# Side-chain preferences of a minibinder against the replication protein A 14 kDa subunit

A tyrosine near the C-terminus of the replication protein A 14 kDa subunit was the most distinctive residue of the site, with helices 2 and 3 of a 91-residue minibinder converging on it. All structures and binding effects described here were computed, and however plausible, none was measured.

Target sequence: MGDVHEGPRPRIATSHLAQHLGKPVCFVGRLEKIHPSGKLFILSDGEGKNTTVELSEPLDEELSGVIEVVGRVTNQATIMCMSYVQFREDKSAFDLALYNEALKIIHEFPEYFPFGVIRND

Starting binder sequence: SRPRISIAEARSIVRRRFPSPRLAAVRRFFLRALSNTARIVRAAGGDEDDEERAQPFIHSLLRLAARAKRQASEPGGEEDDTDLFSLDLRQ

Structure prediction before any mutation:
Amino acid sequence: MGDVHEGPRPRIATSHLAQHLGKPVCFVGRLEKIHPSGKLFILSDGEGKNTTVELSEPLDEELSGVIEVVGRVTNQATIMCMSYVQFREDKSAFDLALYNEALKIIHEFPEYFPFGVIRND
Amino acid sequence: SRPRISIAEARSIVRRRFPSPRLAAVRRFFLRALSNTARIVRAAGGDEDDEERAQPFIHSLLRLAARAKRQASEPGGEEDDTDLFSLDLRQ
Repeated sequence: MGDVHEGPRPRIATSHLAQHLGKPVCFVGRLEKIHPSGKLFILSDGEGKNTTVELSEPLDEELSGVIEVVGRVTNQATIMCMSYVQFREDKSAFDLALYNEALKIIHEFPEYFPFGVIRND
Repeated sequence: SRPRISIAEARSIVRRRFPSPRLAAVRRFFLRALSNTARIVRAAGGDEDDEERAQPFIHSLLRLAARAKRQASEPGGEEDDTDLFSLDLRQ
């Protein structure tokens, strides 16, 4: 009986996926495309790099704008979605490029961010 | 080379850039990062050489704060925690 699925969920950009294979992550991106099956959608991060999000059940709602995904990185460097939240429409000005710059700083200077996840649950 | 910025000066810059209560979470993030930097510098000895080692981070952090200030000038307040790094609470 393990708690592997309850480990920390670091915020990452697409470029960090390879270092997190098999691990839970939090990813934020802009919706680019929904596969016709409804079981895959593609998000672009703040550097414009695409990440594929997989769902176990087809989407039952429309998605647009910026989406936050919590999931586990697959061996193919996709994200198997555990949950997602669509940012409200009034957050369409959310600056993904700024967000990605912040992630770069956090990953480059972990010693100055003693909590990799600020205000954990 | 980049000009040296003291931690105290950096905190002052952050406070001036994010004066509004609506920006409290963003301001808090930057001030907490600087407080942690001060703690690390103090633990190392607290002299000019220790602060010099923290300069690349301080400059990166202030560049991020300047970028965040530009975004915060736009309409569209945040209803959830306004600190970008607090989004990790999404389970």

That tyrosine, target Y112, lay beside target F109 and F113. The site continued along a target helix bearing I105 and L98 to a loop containing F94. Each trial was compared with the parent, meaning the best design at that point. All substitutions were in the binder.

## Binder helices 2 and 3

Trial 1 combined R to D at position 28 with L to I at position 64. R28 had no lasting contact, whereas L64 rested on target L98, E101, A102 and I105. The predicted outcome for engagement of the target was a loss, and the parent was kept. The variant could not be placed reliably. A β-branched isoleucine may fit this helical contact poorly, but neither substitution was tested alone.

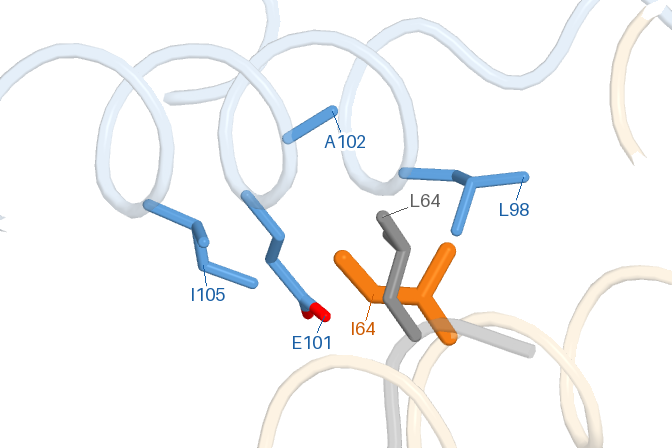
L to I at position 64, overlaid on the parent's pose, with the old side chain gray, the new one orange and target L98, E101, A102 and I105 blue. Throughout, dashed lines are the polar contacts of just the one model drawn; some don't hold up in repeat predictions, and the text doesn't count them.

Trial 2 changed F to D at position 57 and R to L at position 67. F57 sat among target I105, F109, Y112 and F113, while R67 formed a salt bridge with target D95 and touched target L98. For this pair, modelled binding got worse, and both were dropped. No dependable pose emerged. Burying a carboxylate among hydrophobic groups was probably costly, and removing the arginine may have contributed.

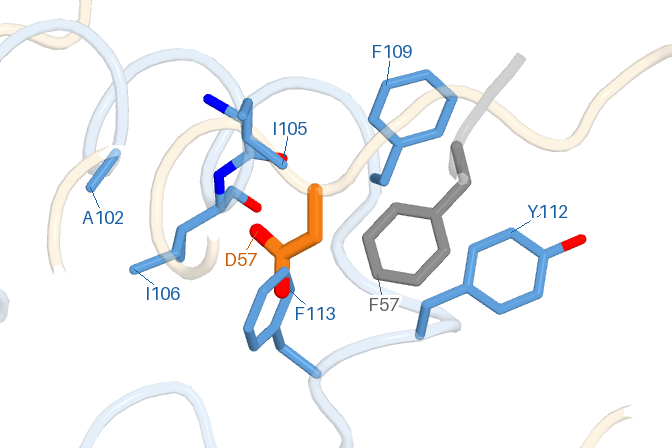
F to D at position 57, overlaid on the parent's pose, near target I105, F109, Y112 and F113.

Trial 3 changed R to S at position 32, where the arginine had no consistent partner. Compared with the parent, the substitution was predicted to preserve affinity, and it was not adopted. Serine found no partner either. The binder shifted, losing contact between its A54 and target Y112 as well as the salt bridge to target D95, which suggested that neither was essential.

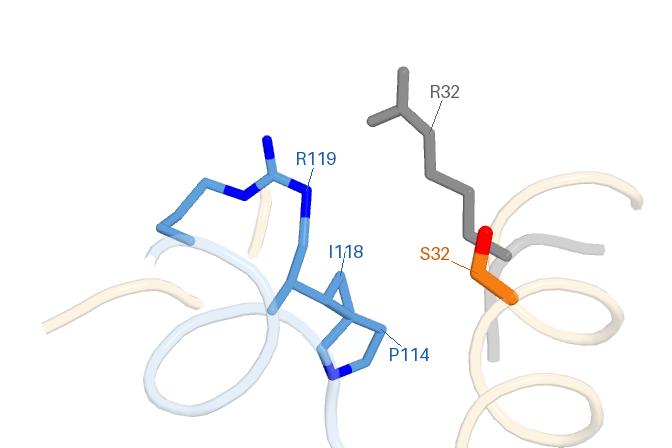
R to S at position 32, with target P114, I118 and R119.

Trial 4 changed R to Y at position 28 and R to L at position 39, neither of which steadily touched the target. The pair was probably neutral for predicted binding and was set aside. Both new side chains stayed unengaged. In a shifted pose, binder L23 reached target F94 and L98, and binder F30 reached target A102, perhaps offsetting contacts lost at target Y112 and D95.

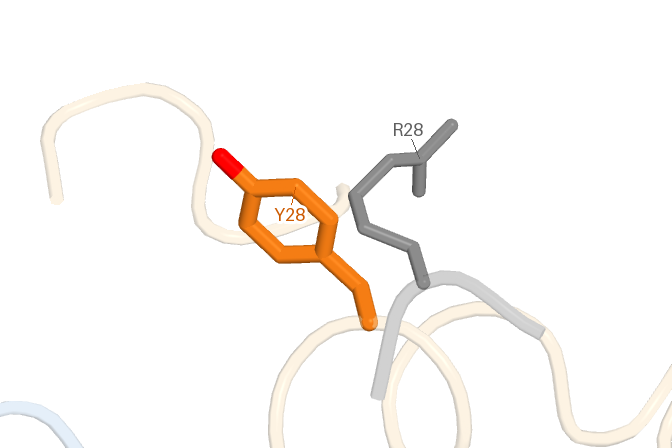
R to Y at position 28, with the parent overlaid on the new pose and no target residue near enough to draw.

Trial 5 changed R to W at position 39 and L to F at position 61. R39 lacked a stable contact, and L61 only grazed target I105 and F113. With both applied, computed binding went down, so the parent stood. The pose was too uncertain to explain the loss, although a larger ring at position 61 could have crowded the interface.

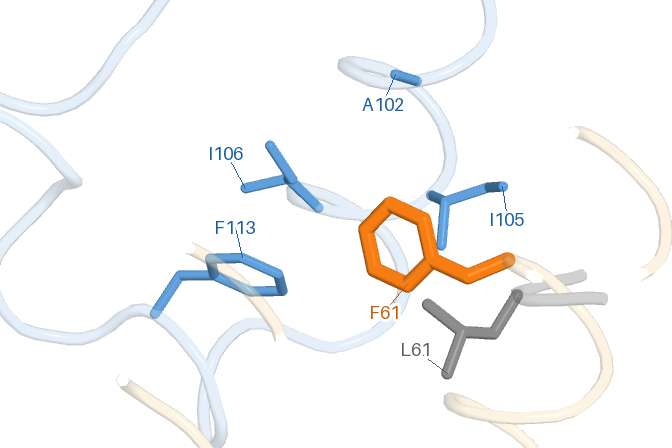
L to F at position 61, with target A102, I105, I106 and F113.

## Binder helix 4 and the surface around target F94

Trial 6 concerned D to L at position 88, where the aspartate lightly touched target R11. The substitution greatly improved predicted binding and entered the parent. L88 settled against target Y99, and the pose moved: binder F29 reached target I106 and binder E79 paired with target K91, while the salt bridge to target D95 was lost. Leucine probably suited this largely nonpolar surface better than a charge that must shed water to approach it.

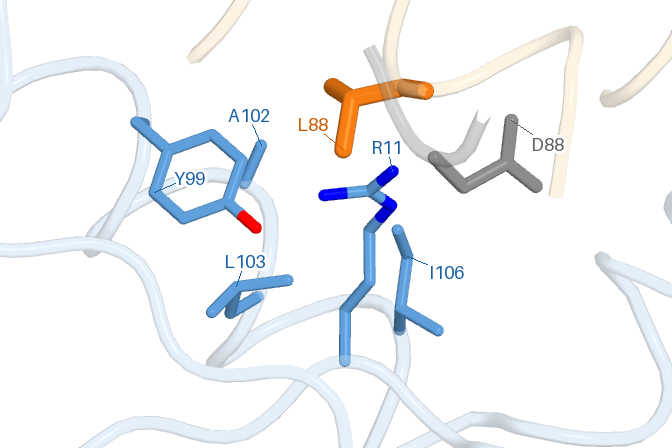
D to L at position 88, with the parent overlaid on the new pose, near target R11, Y99, A102, L103 and I106.

Trial 7 changed D to V at position 80 and D to R at position 83. D80 brushed target A93, and D83 formed a salt bridge with target K91. The predicted outcome was an improvement, and both were carried forward. V80 lay against target A93, and R83 hydrogen-bonded to the backbone of target R88 and S92. Binder L87 gained target F87, while binder E79 lost its salt bridge. Either the nonpolar contact or the long hydrogen-bond donor could have supplied the benefit.

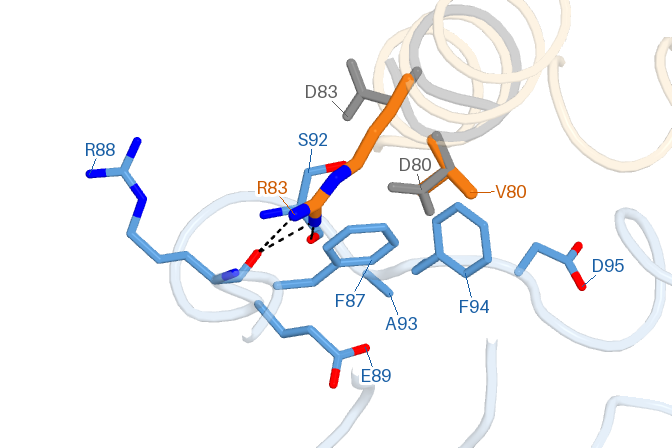
D to R at position 83 and D to V at position 80, with target F87, R88, S92, A93 and F94.

Trial 8 changed R to D at position 53 and L to F at position 84. R53 skimmed target Y112, and L84 nestled among target F94, L98 and Y99. Here modelled binding got far worse, and the pair was discarded. Both new residues kept the same partners, but binder V80 left target A93 and binder L87 left target R11. The ring may have been too bulky, although the charge reversal could also have mattered.

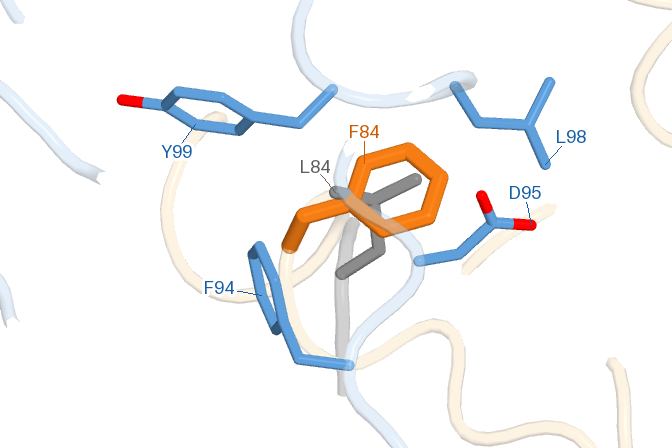
L to F at position 84, with target F94, D95, L98 and Y99.

Trial 9 changed E to K at position 79, which had only marginal contact with target S92. Relative to the parent, this was predicted to reduce affinity sharply, so glutamate stayed. Lysine made the same marginal contact, and the small rearrangements elsewhere did not explain so large a loss. An acid here may have been favored by longer-range attraction to target K91, its earlier partner.

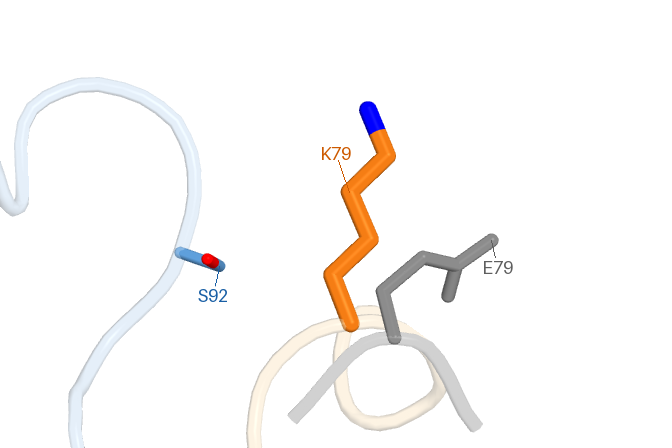
E to K at position 79, with target S92.

## Binder helix 2 beside target Y112

Trial 10 changed N to R at position 36 and Q to R at position 91. N36 hydrogen-bonded to the backbone of target E111 and Y112 and touched target P114, while Q91 lay on target F115. The prediction marked the pair as probably neutral, and it was not retained. R36 kept the bond to target E111 and leaned on target Y112 and P114. Binder R91 met target R119, where repulsion may have cancelled any packing benefit.

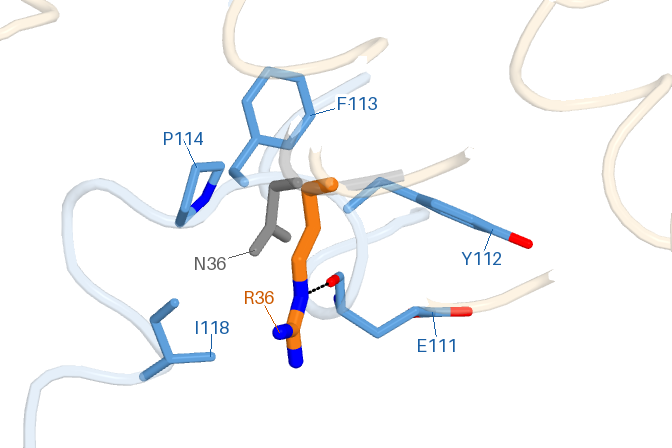
N to R at position 36, with target E111, Y112, F113, P114 and I118.

Trial 11 changed T to L at position 37, which contacted target Y112. With leucine in place, expected binding stayed flat, and the parent was unchanged. L37 touched the same tyrosine and binder N36 gained packing against it, while binder F29 and R32 lost target F115. These changes may have balanced.

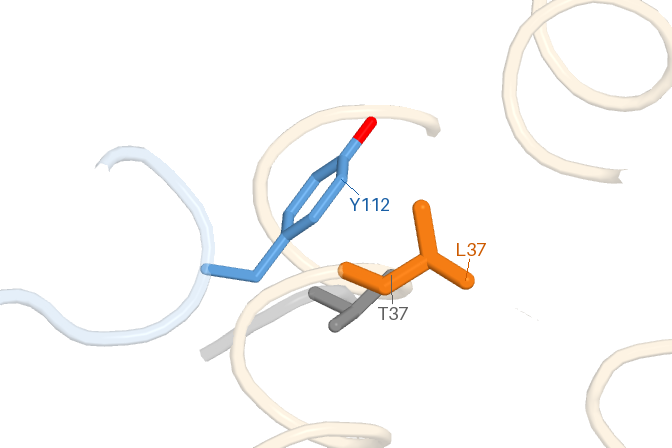
T to L at position 37, with target Y112.

## Binder helix 4 from target S92 to Y99

Trial 12 concerned L to Y at position 88, where leucine rested on target Y99. The substitution worsened predicted binding and was dropped. Tyrosine nevertheless reached target R11, Y99, A102, L103 and I106 and hydrogen-bonded to the backbone of target Y99. Binder V80 and L87 lost target A93 and R11, respectively, so accommodating the ring may have disturbed the rest of helix 4.

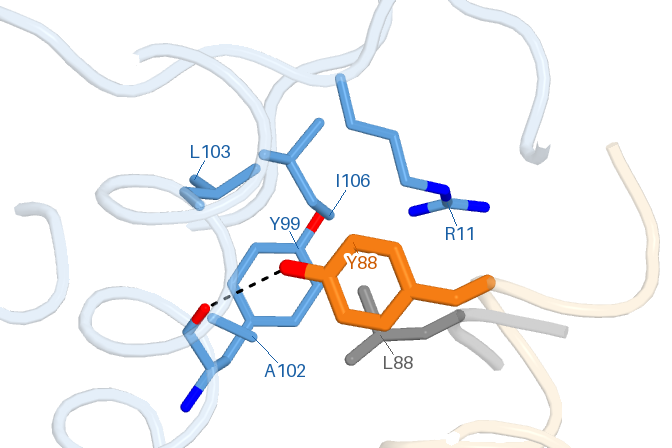
L to Y at position 88, with target R11, Y99, A102, L103 and I106.

Trial 13 changed A to S at position 33 and R to K at position 83. A33 touched target F113, and R83 bonded to the backbone of target R88 and S92. The computed outcome was essentially no change, and neither was kept. S33 only grazed target Y112 and F113. K83 preserved the backbone bonds, added a bond to target S92 and touched target F94, suggesting that either long, basic side chain could serve.

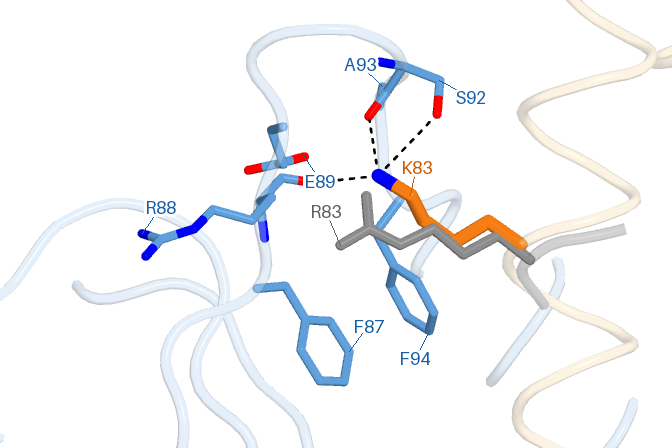
R to K at position 83, with target R88, S92 and F94.

Trial 14 changed E to A at position 79 and F to S at position 85, which made glancing contacts with target S92 and L98, respectively. For this combination, predicted binding got much worse, and the parent remained. Neither new residue held a target contact, and binder V80 left target A93. The loss was consistent with a preference for an acid at position 79, but serine might also have weakened helix 4 or its packing.

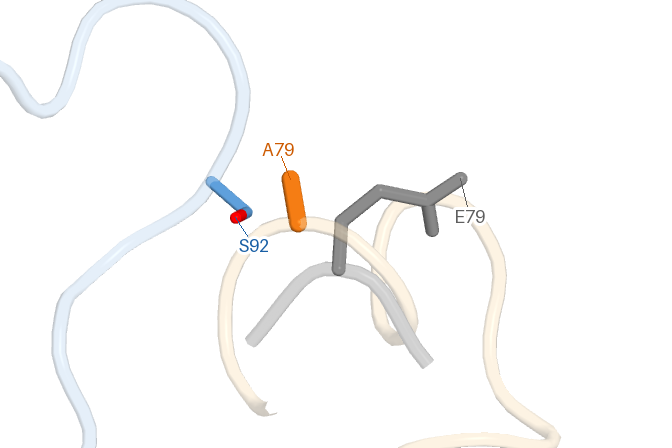
E to A at position 79, with target S92.

Trial 15 combined F to Q at position 57 with L to Y at position 88. F57 contacted target I105, F109, Y112 and F113, and L88 contacted target Y99. Against the parent, the pair was predicted to reduce affinity greatly and was rejected. Y88 repeated its contacts from trial 12, while Q57 lost target I105 and F113. Because tyrosine alone had cost less, the polar glutamine probably added to the damage.

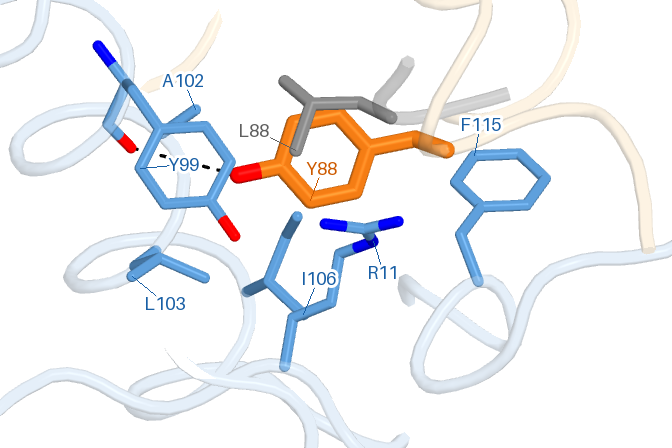
L to Y at position 88, with target R11, Y99, A102, L103, I106 and F115.

Trial 16 changed V to N at position 80, which lay against target A93. By prediction this was probably a neutral substitution, and valine stayed. N80 hydrogen-bonded to the backbone of target A93 and D95 and touched target F94. The new bonds may only have repaid the cost of taking the amide out of water.

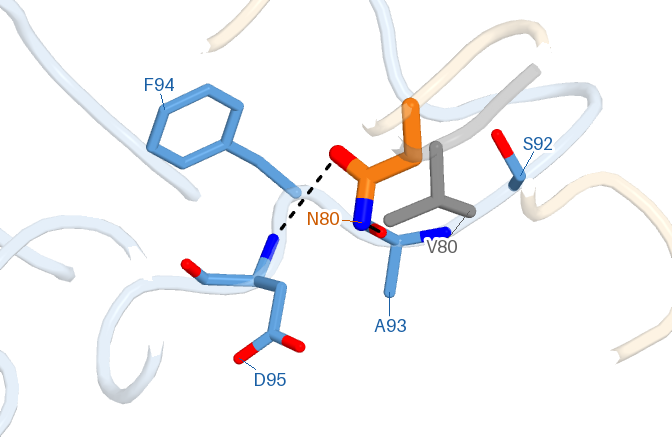
V to N at position 80, with target S92, A93, F94 and D95.

## The target's aromatic patches

Trial 17 changed F to I at position 57, amid target I105, F109, Y112 and F113. With this applied, modelled binding held level, and phenylalanine was retained. Isoleucine lost target I105 but kept the aromatic partners. Set beside the aspartate and glutamine variants, this suggested that hydrophobic bulk mattered more than a ring.

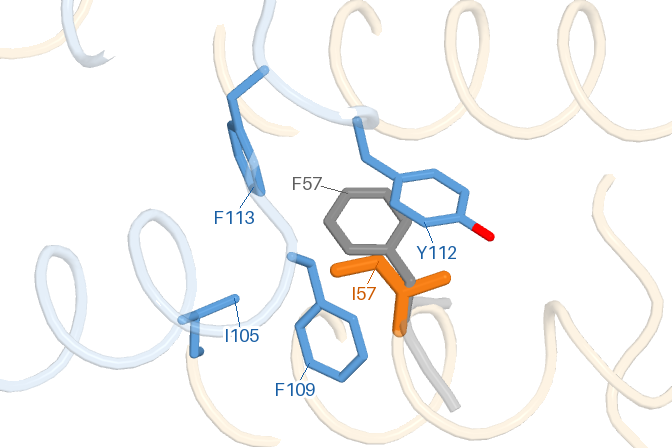
F to I at position 57, with target I105, F109, Y112 and F113.

Trial 18 concerned I to H at position 40, which leaned on target Y112. The substitution left predicted binding about the same and was not adopted. Histidine touched both target E111 and Y112, and was probably tolerated because this edge of the site remained open to water.

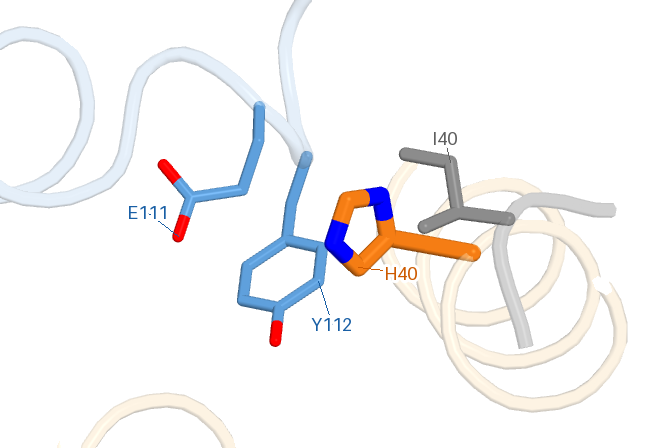
I to H at position 40, with target E111 and Y112.

Trial 19 combined T to L at position 37 with L to V at position 84. T37 touched target Y112, and L84 touched target F94, L98 and Y99. The predicted outcome for engagement was an improvement, and both were kept. Each retained its partners, and V84 added target D95. Binder F85 and L87 gained target L98 and Y99, respectively, although binder V80 lost target A93. Since L37 alone had been neutral, valine was the likelier cause, though the two may have cooperated. A smaller side chain may have let helix 4 sit closer, consistent with the loss in the variant carrying phenylalanine there.

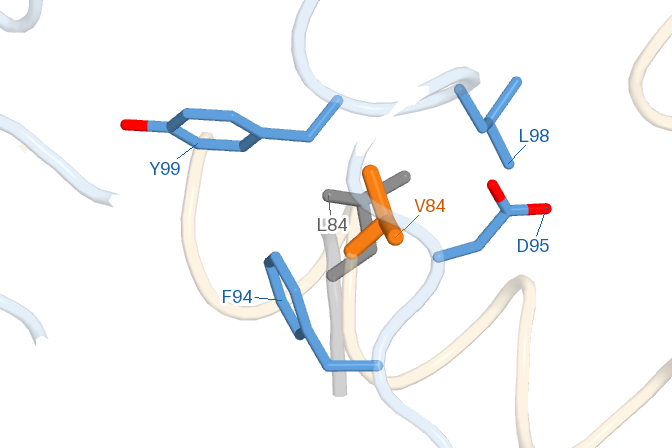
L to V at position 84, with target F94, D95, L98 and Y99.

## The whole interface

The best design came from trial 19 and was predicted to bind far better than the start. It carried T to L at position 37, D to V at position 80, D to R at position 83, L to V at position 84 and D to L at position 88.

Final binder sequence: SRPRISIAEARSIVRRRFPSPRLAAVRRFFLRALSNLARIVRAAGGDEDDEERAQPFIHSLLRLAARAKRQASEPGGEEVDTRVFSLLLRQ

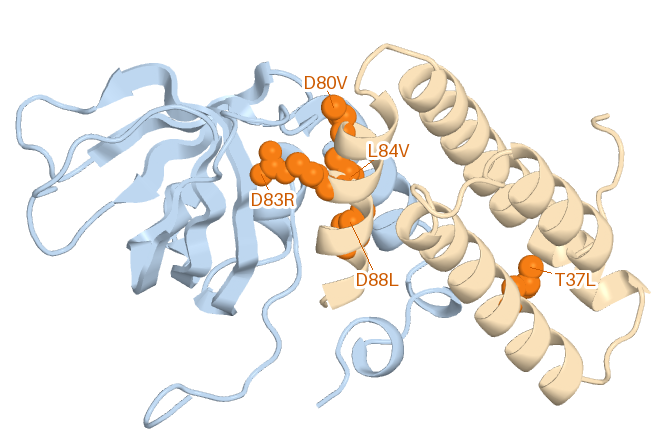
The final complex, with the target pale blue, the binder pale orange and side chains that differ from the start shown as orange spheres.

The predictions favored hydrophobic cover at both ends of the site. Around target F109, Y112 and F113, they favored phenylalanine or isoleucine at binder position 57, supported by binder F29, while positions 36, 37 and 40 tolerated alternatives. Binder L64 covered the intervening target helix. Around target F94, L98 and Y99, they favored aliphatic side chains, with leucine at binder position 88 and a compact valine at 84 flanking binder L87. Beside the target loop, the preferred designs had arginine or lysine at binder position 83, valine or asparagine at 80, and glutamate at 79.

The predictions disfavored polar residues at binder position 57, aspartate or tyrosine at 88, and lysine at 79. Phenylalanine at 61 or 84, isoleucine at 64 and serine at 85 were also suspect, though each was seen only in a pair. Additional contacts did not by themselves improve predicted binding, and side chains that let helix 4 fit as a whole appeared to be preferred.